The target was histidine phosphotransferase from Alphaproteobacteria.

Target sequence: MIQPSNALRLKVGGGRLGAIDPAAIAKAEAALKSLSGNFTQWLNDEITKLDTARQAVRAEGPDAANMESLYLRAHDLKGLGATYGFPLITRIAGLLCRLIDDKAKRLETPMGLIDAHIDAIKAAVRDDIKTDDHPVGKILVQELESRIRELGA

Starting binder: MKVKVRLRFPKTSPTKNYKEMWAILKEKLGFEAEVRELDNGEVEVVMIFESIDDAFEFGEVLEYMAETTDIEFFKIVFEQFTNKAEVEIQ

Every structure and binding effect described here was predicted by computation rather than measured.

Round 1 mutated binder asparagine 83 to tyrosine, at a helix 3 position with no steady target contact. The prediction was essentially unchanged, so the starting design remained the baseline. Tyr83 reached target Arg9, to no apparent benefit.

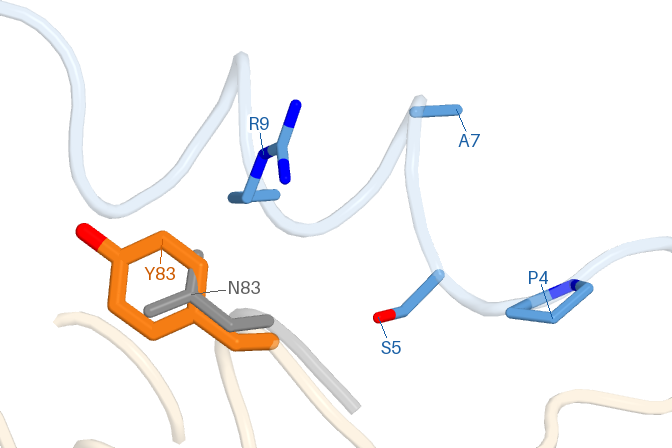
Asparagine 83 (gray) to tyrosine (orange), with target Ser5 and Arg9 in blue. Only one of the repeated predictions is pictured each time, with dashes for its possible hydrogen bonds; the text counts only contacts that most of the models share.

Round 2 changed proline 14 to arginine in helix 1, where the proline had grazed target Gly79 and Thr83. The design came out ahead in the prediction and became the baseline. Arg14 lay against target Gly79 and made a backbone hydrogen bond with Thr83, while binder Ile71 gained contact with target Tyr84 and Gly85. Removing proline's backbone constraint may have helped the helix settle.

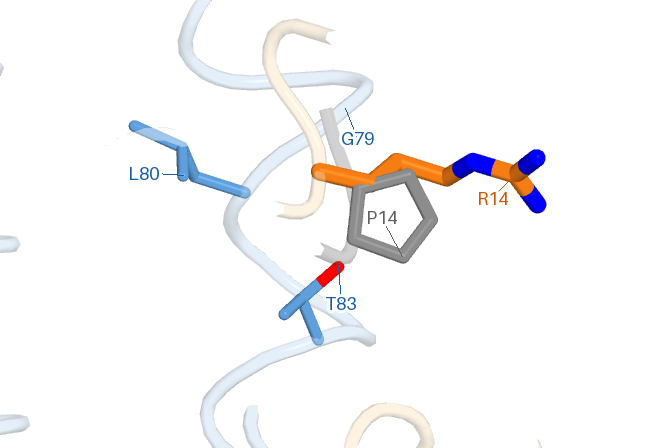
Proline 14 to arginine, beside target Gly79 and Thr83.

Round 3 combined asparagine 17 to valine, glutamate 20 to methionine and glycine 59 to isoleucine. Asn17 and Glu20 had touched target Trp42, Asn17 also hydrogen-bonding to target Tyr84, and Gly59 in helix 2 had brushed target Val12. By the model, binding was far less likely. All three replacements made nonpolar contacts, but valine could not supply the hydrogen bond, one possible cost among several.

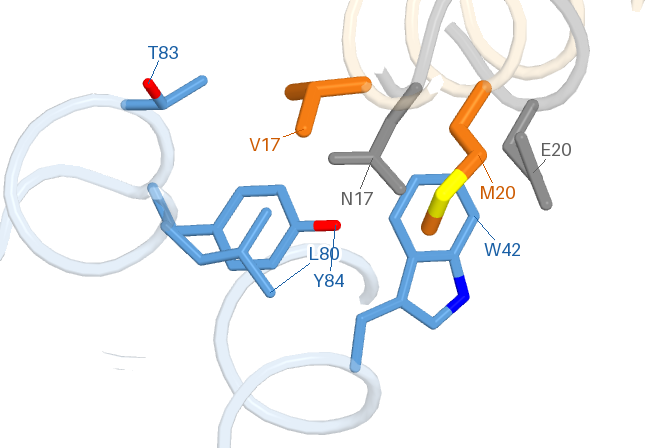
Asparagine 17 to valine and glutamate 20 to methionine near target Trp42 and Tyr84, with the old binder overlaid on the new pose.

Round 4 tried asparagine 17 to arginine, at the same site against target Trp42 and Tyr84. It came out behind in the prediction. Arg17 kept the hydrogen bond but left Trp42, and binder Lys16 lost its salt bridge to target Glu46, perhaps disturbed by its long, positive neighbor.

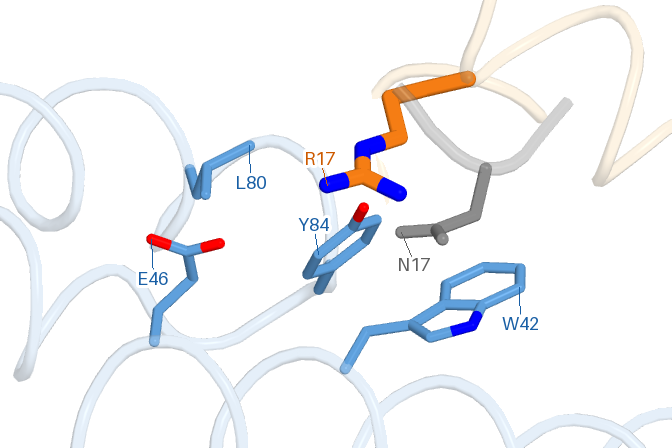
Asparagine 17 to arginine, among target Trp42, Glu46 and Tyr84.

Round 5 brought together glutamate 20 to lysine, phenylalanine 56 to tyrosine and glutamate 57 to aspartate. Glu20 had touched target Trp42; in helix 2, Phe56 had met target Ala7, Leu8 and Lys11, and Glu57 had paired with target Lys27. The model judged this design less likely to bind. Lys20 and Tyr56 retained most contacts, but the shorter Asp57 lost the salt bridge and sat near target Asp21, where repulsion may have contributed.

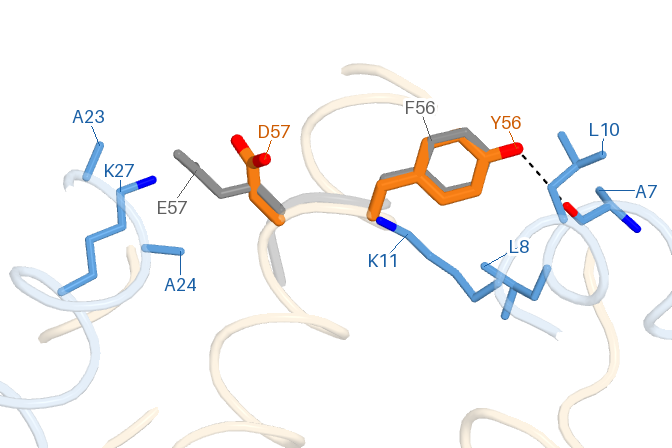
Phenylalanine 56 to tyrosine and glutamate 57 to aspartate, near target Leu8 and Lys27.

Round 6 changed lysine 16 to glycine, methionine 21 to tryptophan and aspartate 70 to leucine. Lys16 had formed salt bridges with target Glu46 and Asp76, Met21 had nestled among target Leu35, Phe39, Trp42 and Tyr84, and Asp70 had touched target Pro87. The design fell far behind in the prediction. Gly16 and Leu70 made no steady contact, and Trp21 reached only target Trp42. Lost charge pairing and an oversized ring were both plausible causes.

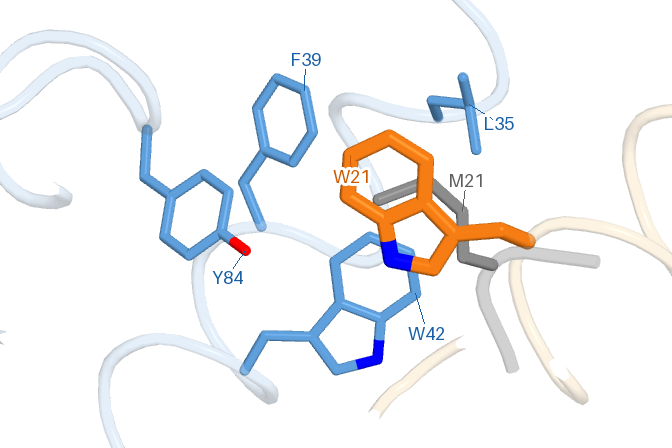
Methionine 21 to tryptophan, among target Leu35, Phe39, Trp42 and Tyr84.

Round 7 mutated serine 13 to glutamate in helix 1, where the serine had skimmed target Asp76, Gly79 and Leu80. The prediction held level, and the baseline stayed. Glu13 met target Asp76 and Gly79 more closely, though like charges may have offset any gain.

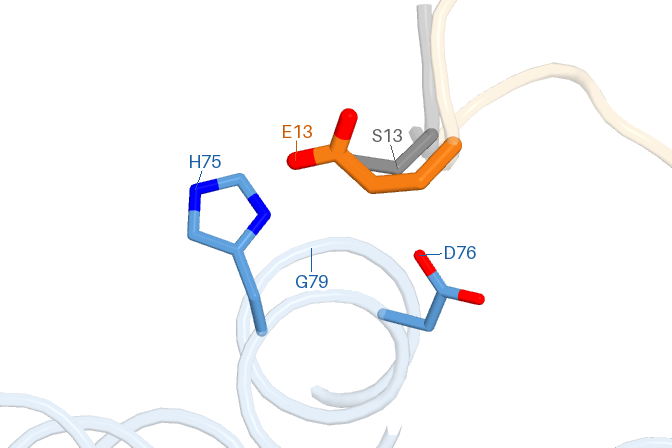
Serine 13 to glutamate, beside target Asp76 and Gly79.

Round 8 changed phenylalanine 78 to tyrosine in helix 3, where the ring had rested on target Val12. This design was more likely to bind, by the model, and became the baseline. Tyr78 only grazed target Gly15, but hydrogen bonds appeared from binder Glu20 to target Asn38 and from binder Glu63 to the Gly15 backbone, suggesting an indirect benefit.

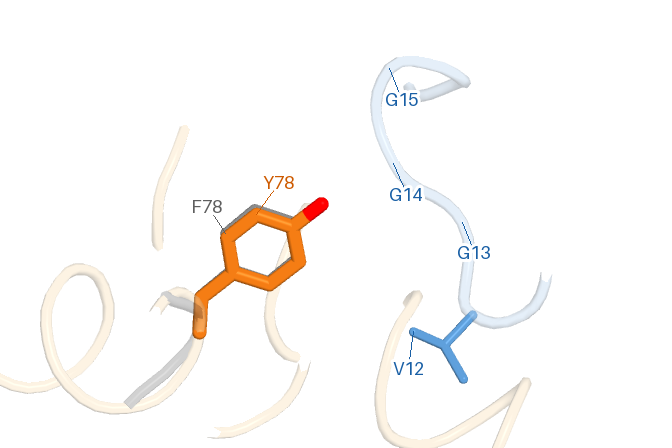
Phenylalanine 78 to tyrosine, near target Val12 and Gly15.

Round 9 reversed a charge in helix 2 with glutamate 63 to lysine. Glu63 had hydrogen-bonded to the backbone of target Gly15 and Arg16. The design tied with the baseline in the prediction and was not kept. Lys63 had no steady partner, so those bonds probably mattered little.

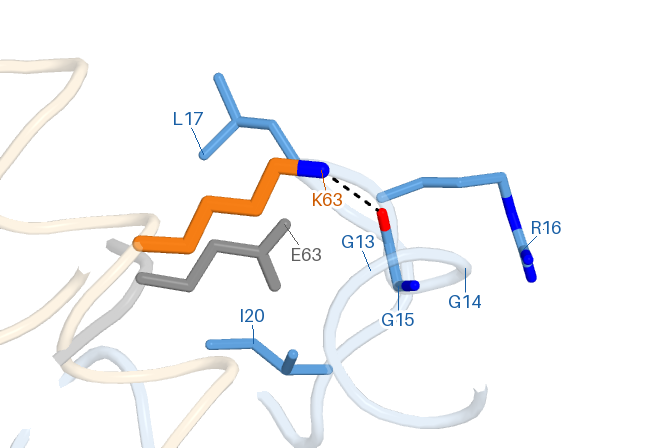
Glutamate 63 to lysine, near target Gly15 and Arg16.

Round 10 tested asparagine 17 to arginine on the newer baseline, where Asn17 still met target Trp42 and Tyr84. Modelled binding became far less likely. Arg17 gave up the Tyr84 hydrogen bond and paired with target Glu46, which binder Lys16 lost. The two positive side chains seemed to compete for one partner.

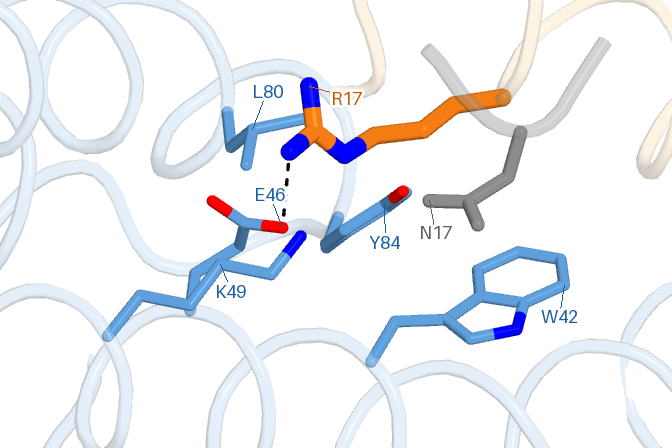
Asparagine 17 to arginine, among target Glu46, Lys49 and Tyr84.

Round 11 revisited serine 13 to glutamate, with the serine now touching target Asp76. The prediction put it far behind. Glu13 hydrogen-bonded to target His75 but brought a negative charge close to Asp76. Repulsion was plausible, though the contacts did not clearly explain the difference from round 7.

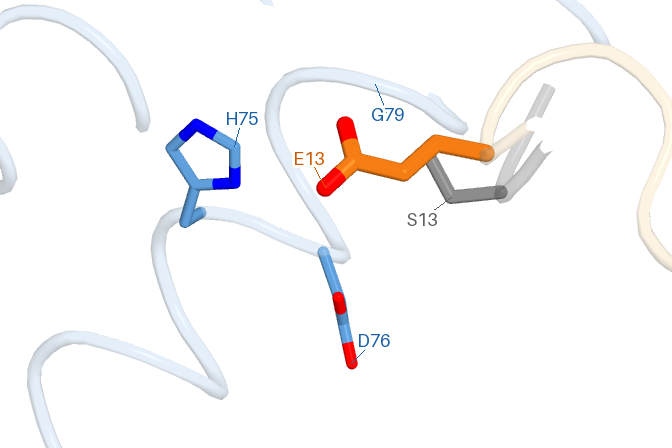
Serine 13 to glutamate, beside target His75 and Asp76.

Round 12 combined asparagine 17 to arginine, glutamate 63 to methionine and lysine 84 to asparagine. Asn17 had bonded to target Tyr84 and Glu63 to target Gly15 and Arg16, while Lys84 had no steady partner. By the model, this design was much less likely to bind. Met63 lay along target Gly15, Arg16 and Ile20, and binder Asn84 stayed free. Arg17 kept the Tyr84 bond but again took target Glu46 from binder Lys16, possibly a recurring cost.

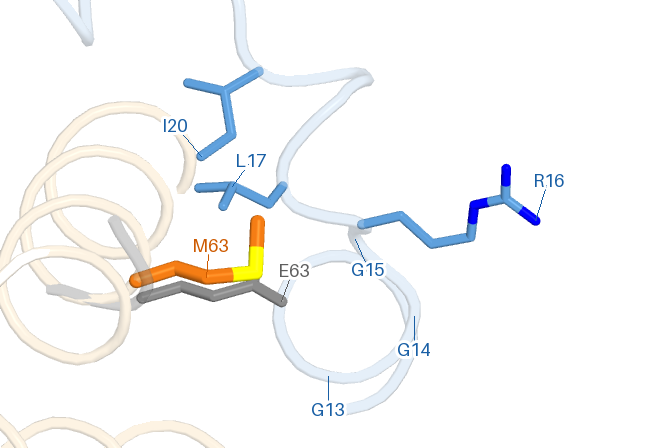
Glutamate 63 to methionine, near target Gly15, Arg16 and Ile20.

Round 13 mutated arginine 14 to valine, at the contact with target Gly79. It trailed the baseline in the prediction. Val14 kept that contact, but binder Met21 lost target Trp42. Valine's branched side chain suits helices poorly and may have unsettled this one.

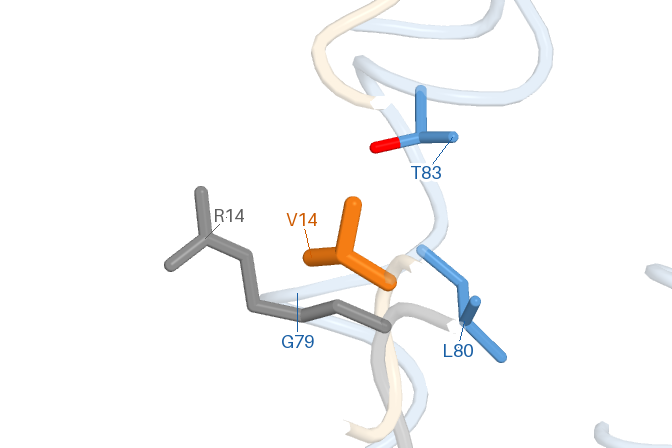
Arginine 14 to valine, beside target Gly79 and Thr83.

Round 14 joined serine 13 to glutamate, asparagine 17 to arginine and alanine 85 to glycine. Ser13 had touched target Asp76, Asn17 had met target Trp42 and Tyr84, and Ala85, in a loop, had brushed target Pro4. The design came out ahead in the prediction, and all three mutations entered the baseline.

Gly85 formed a backbone hydrogen bond with target Ser5. Arg17 now paired with target Asp45, so binder Lys16 kept its bridge to target Glu46, though it lost the one to Asp76. Binder Glu13 touched target Leu80 despite nearby negative charges. Since Glu13 and Arg17 had each fallen far behind alone on the same baseline, the gain may have come from glycine's flexibility or from the combination.

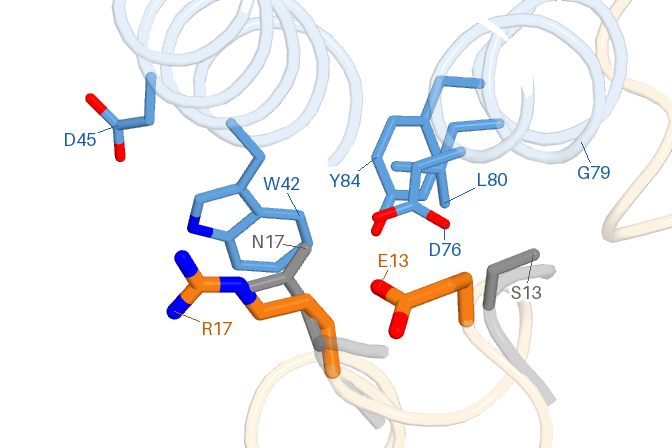
Serine 13 to glutamate and asparagine 17 to arginine, near target Trp42, Asp45 and Asp76.

Round 15 altered loops with aspartate 70 to glycine, isoleucine 71 to leucine and glycine 85 to alanine. Asp70 had touched target Pro87, Ile71 had fitted against target Phe39, Tyr84 and Gly85, and binder Gly85 had bonded to target Ser5. The model found binding far less likely. The binder shifted, Gly70 and Ala85 had no steady contacts, and Leu71 reached only target Thr83. Any of these lost anchors could have been responsible.

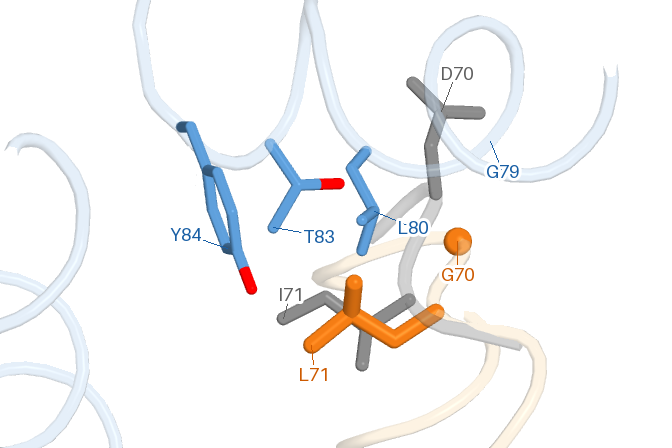
Isoleucine 71 to leucine and aspartate 70 to glycine near target Thr83 and Tyr84, with the old binder overlaid on the new pose.

Round 16 changed glutamate 67 to lysine in helix 2, where the glutamate had grazed target Leu17. The prediction hardly moved, and the baseline stood. Lys67 made no steady contact, suggesting that charge mattered little here.

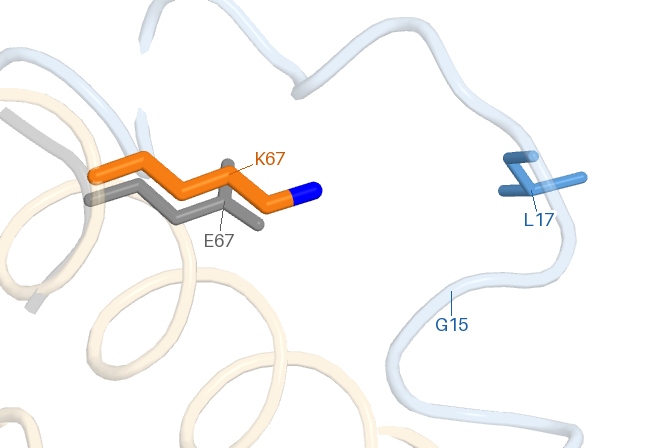
Glutamate 67 to lysine, near target Gly15 and Leu17.

Round 17 mutated phenylalanine 56 to leucine, replacing a ring that touched target Leu8. Modelled binding was about as likely as before, and the mutation was dropped. Leu56 lost the contact, which was apparently dispensable.

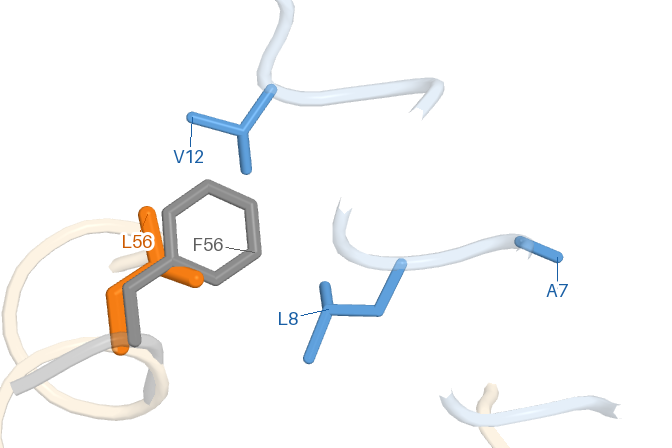
Phenylalanine 56 to leucine, near target Leu8 and Val12.

Round 18 tried asparagine 83 to serine, where Asn83 now shared a backbone hydrogen bond with target Ser5. It came out even in the prediction and was not kept. Ser83 only skimmed target Ser5, Asn6 and Arg9, so that one bond seemed inessential.

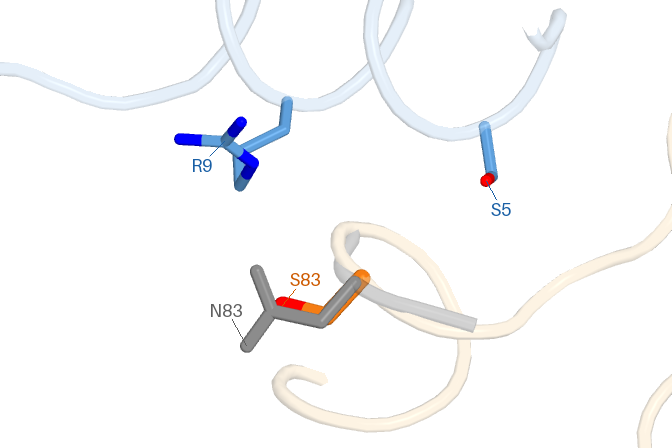
Asparagine 83 to serine, beside target Ser5 and Arg9.

The best design was the baseline from round 14, carrying Glu13, Arg14, Arg17, Tyr78 and Gly85. It came out far ahead of the start in the prediction, with a confidently modelled interface.

Final binder: MKVKVRLRFPKTERTKRYKEMWAILKEKLGFEAEVRELDNGEVEVVMIFESIDDAFEFGEVLEYMAETTDIEFFKIVYEQFTNKGEVEIQ

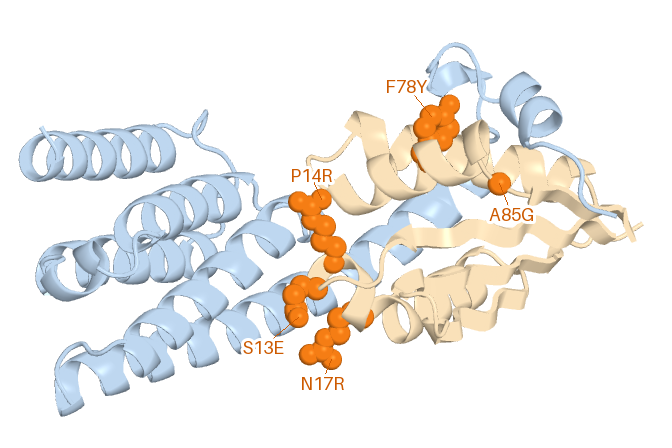
The final complex, with the target pale blue, the binder pale orange and the changed side chains as orange spheres.

The predictions favored a binder that covered the target's Leu35, Phe39, Trp42 and Tyr84 with medium-sized nonpolar side chains, notably Met21 and Ile71, although neither was mutated alone. In binder helix 1, they preferred arginine over proline or valine at position 14, and Lys16 paired with target Glu46. Elsewhere on the binder, they favored tyrosine at 78 and a design whose Gly85 backbone met target Ser5, while positions 56, 63, 67 and 83 tolerated the single mutations tried.

The changes to avoid, by the model, were Glu13 or Arg17 alone, and combinations that stripped the binder's nonpolar anchors or salt bridges. Glu13 and Arg17 were favored only together with Gly85, in a pose where binder Lys16 and Arg17 each had their own acidic partner on the target.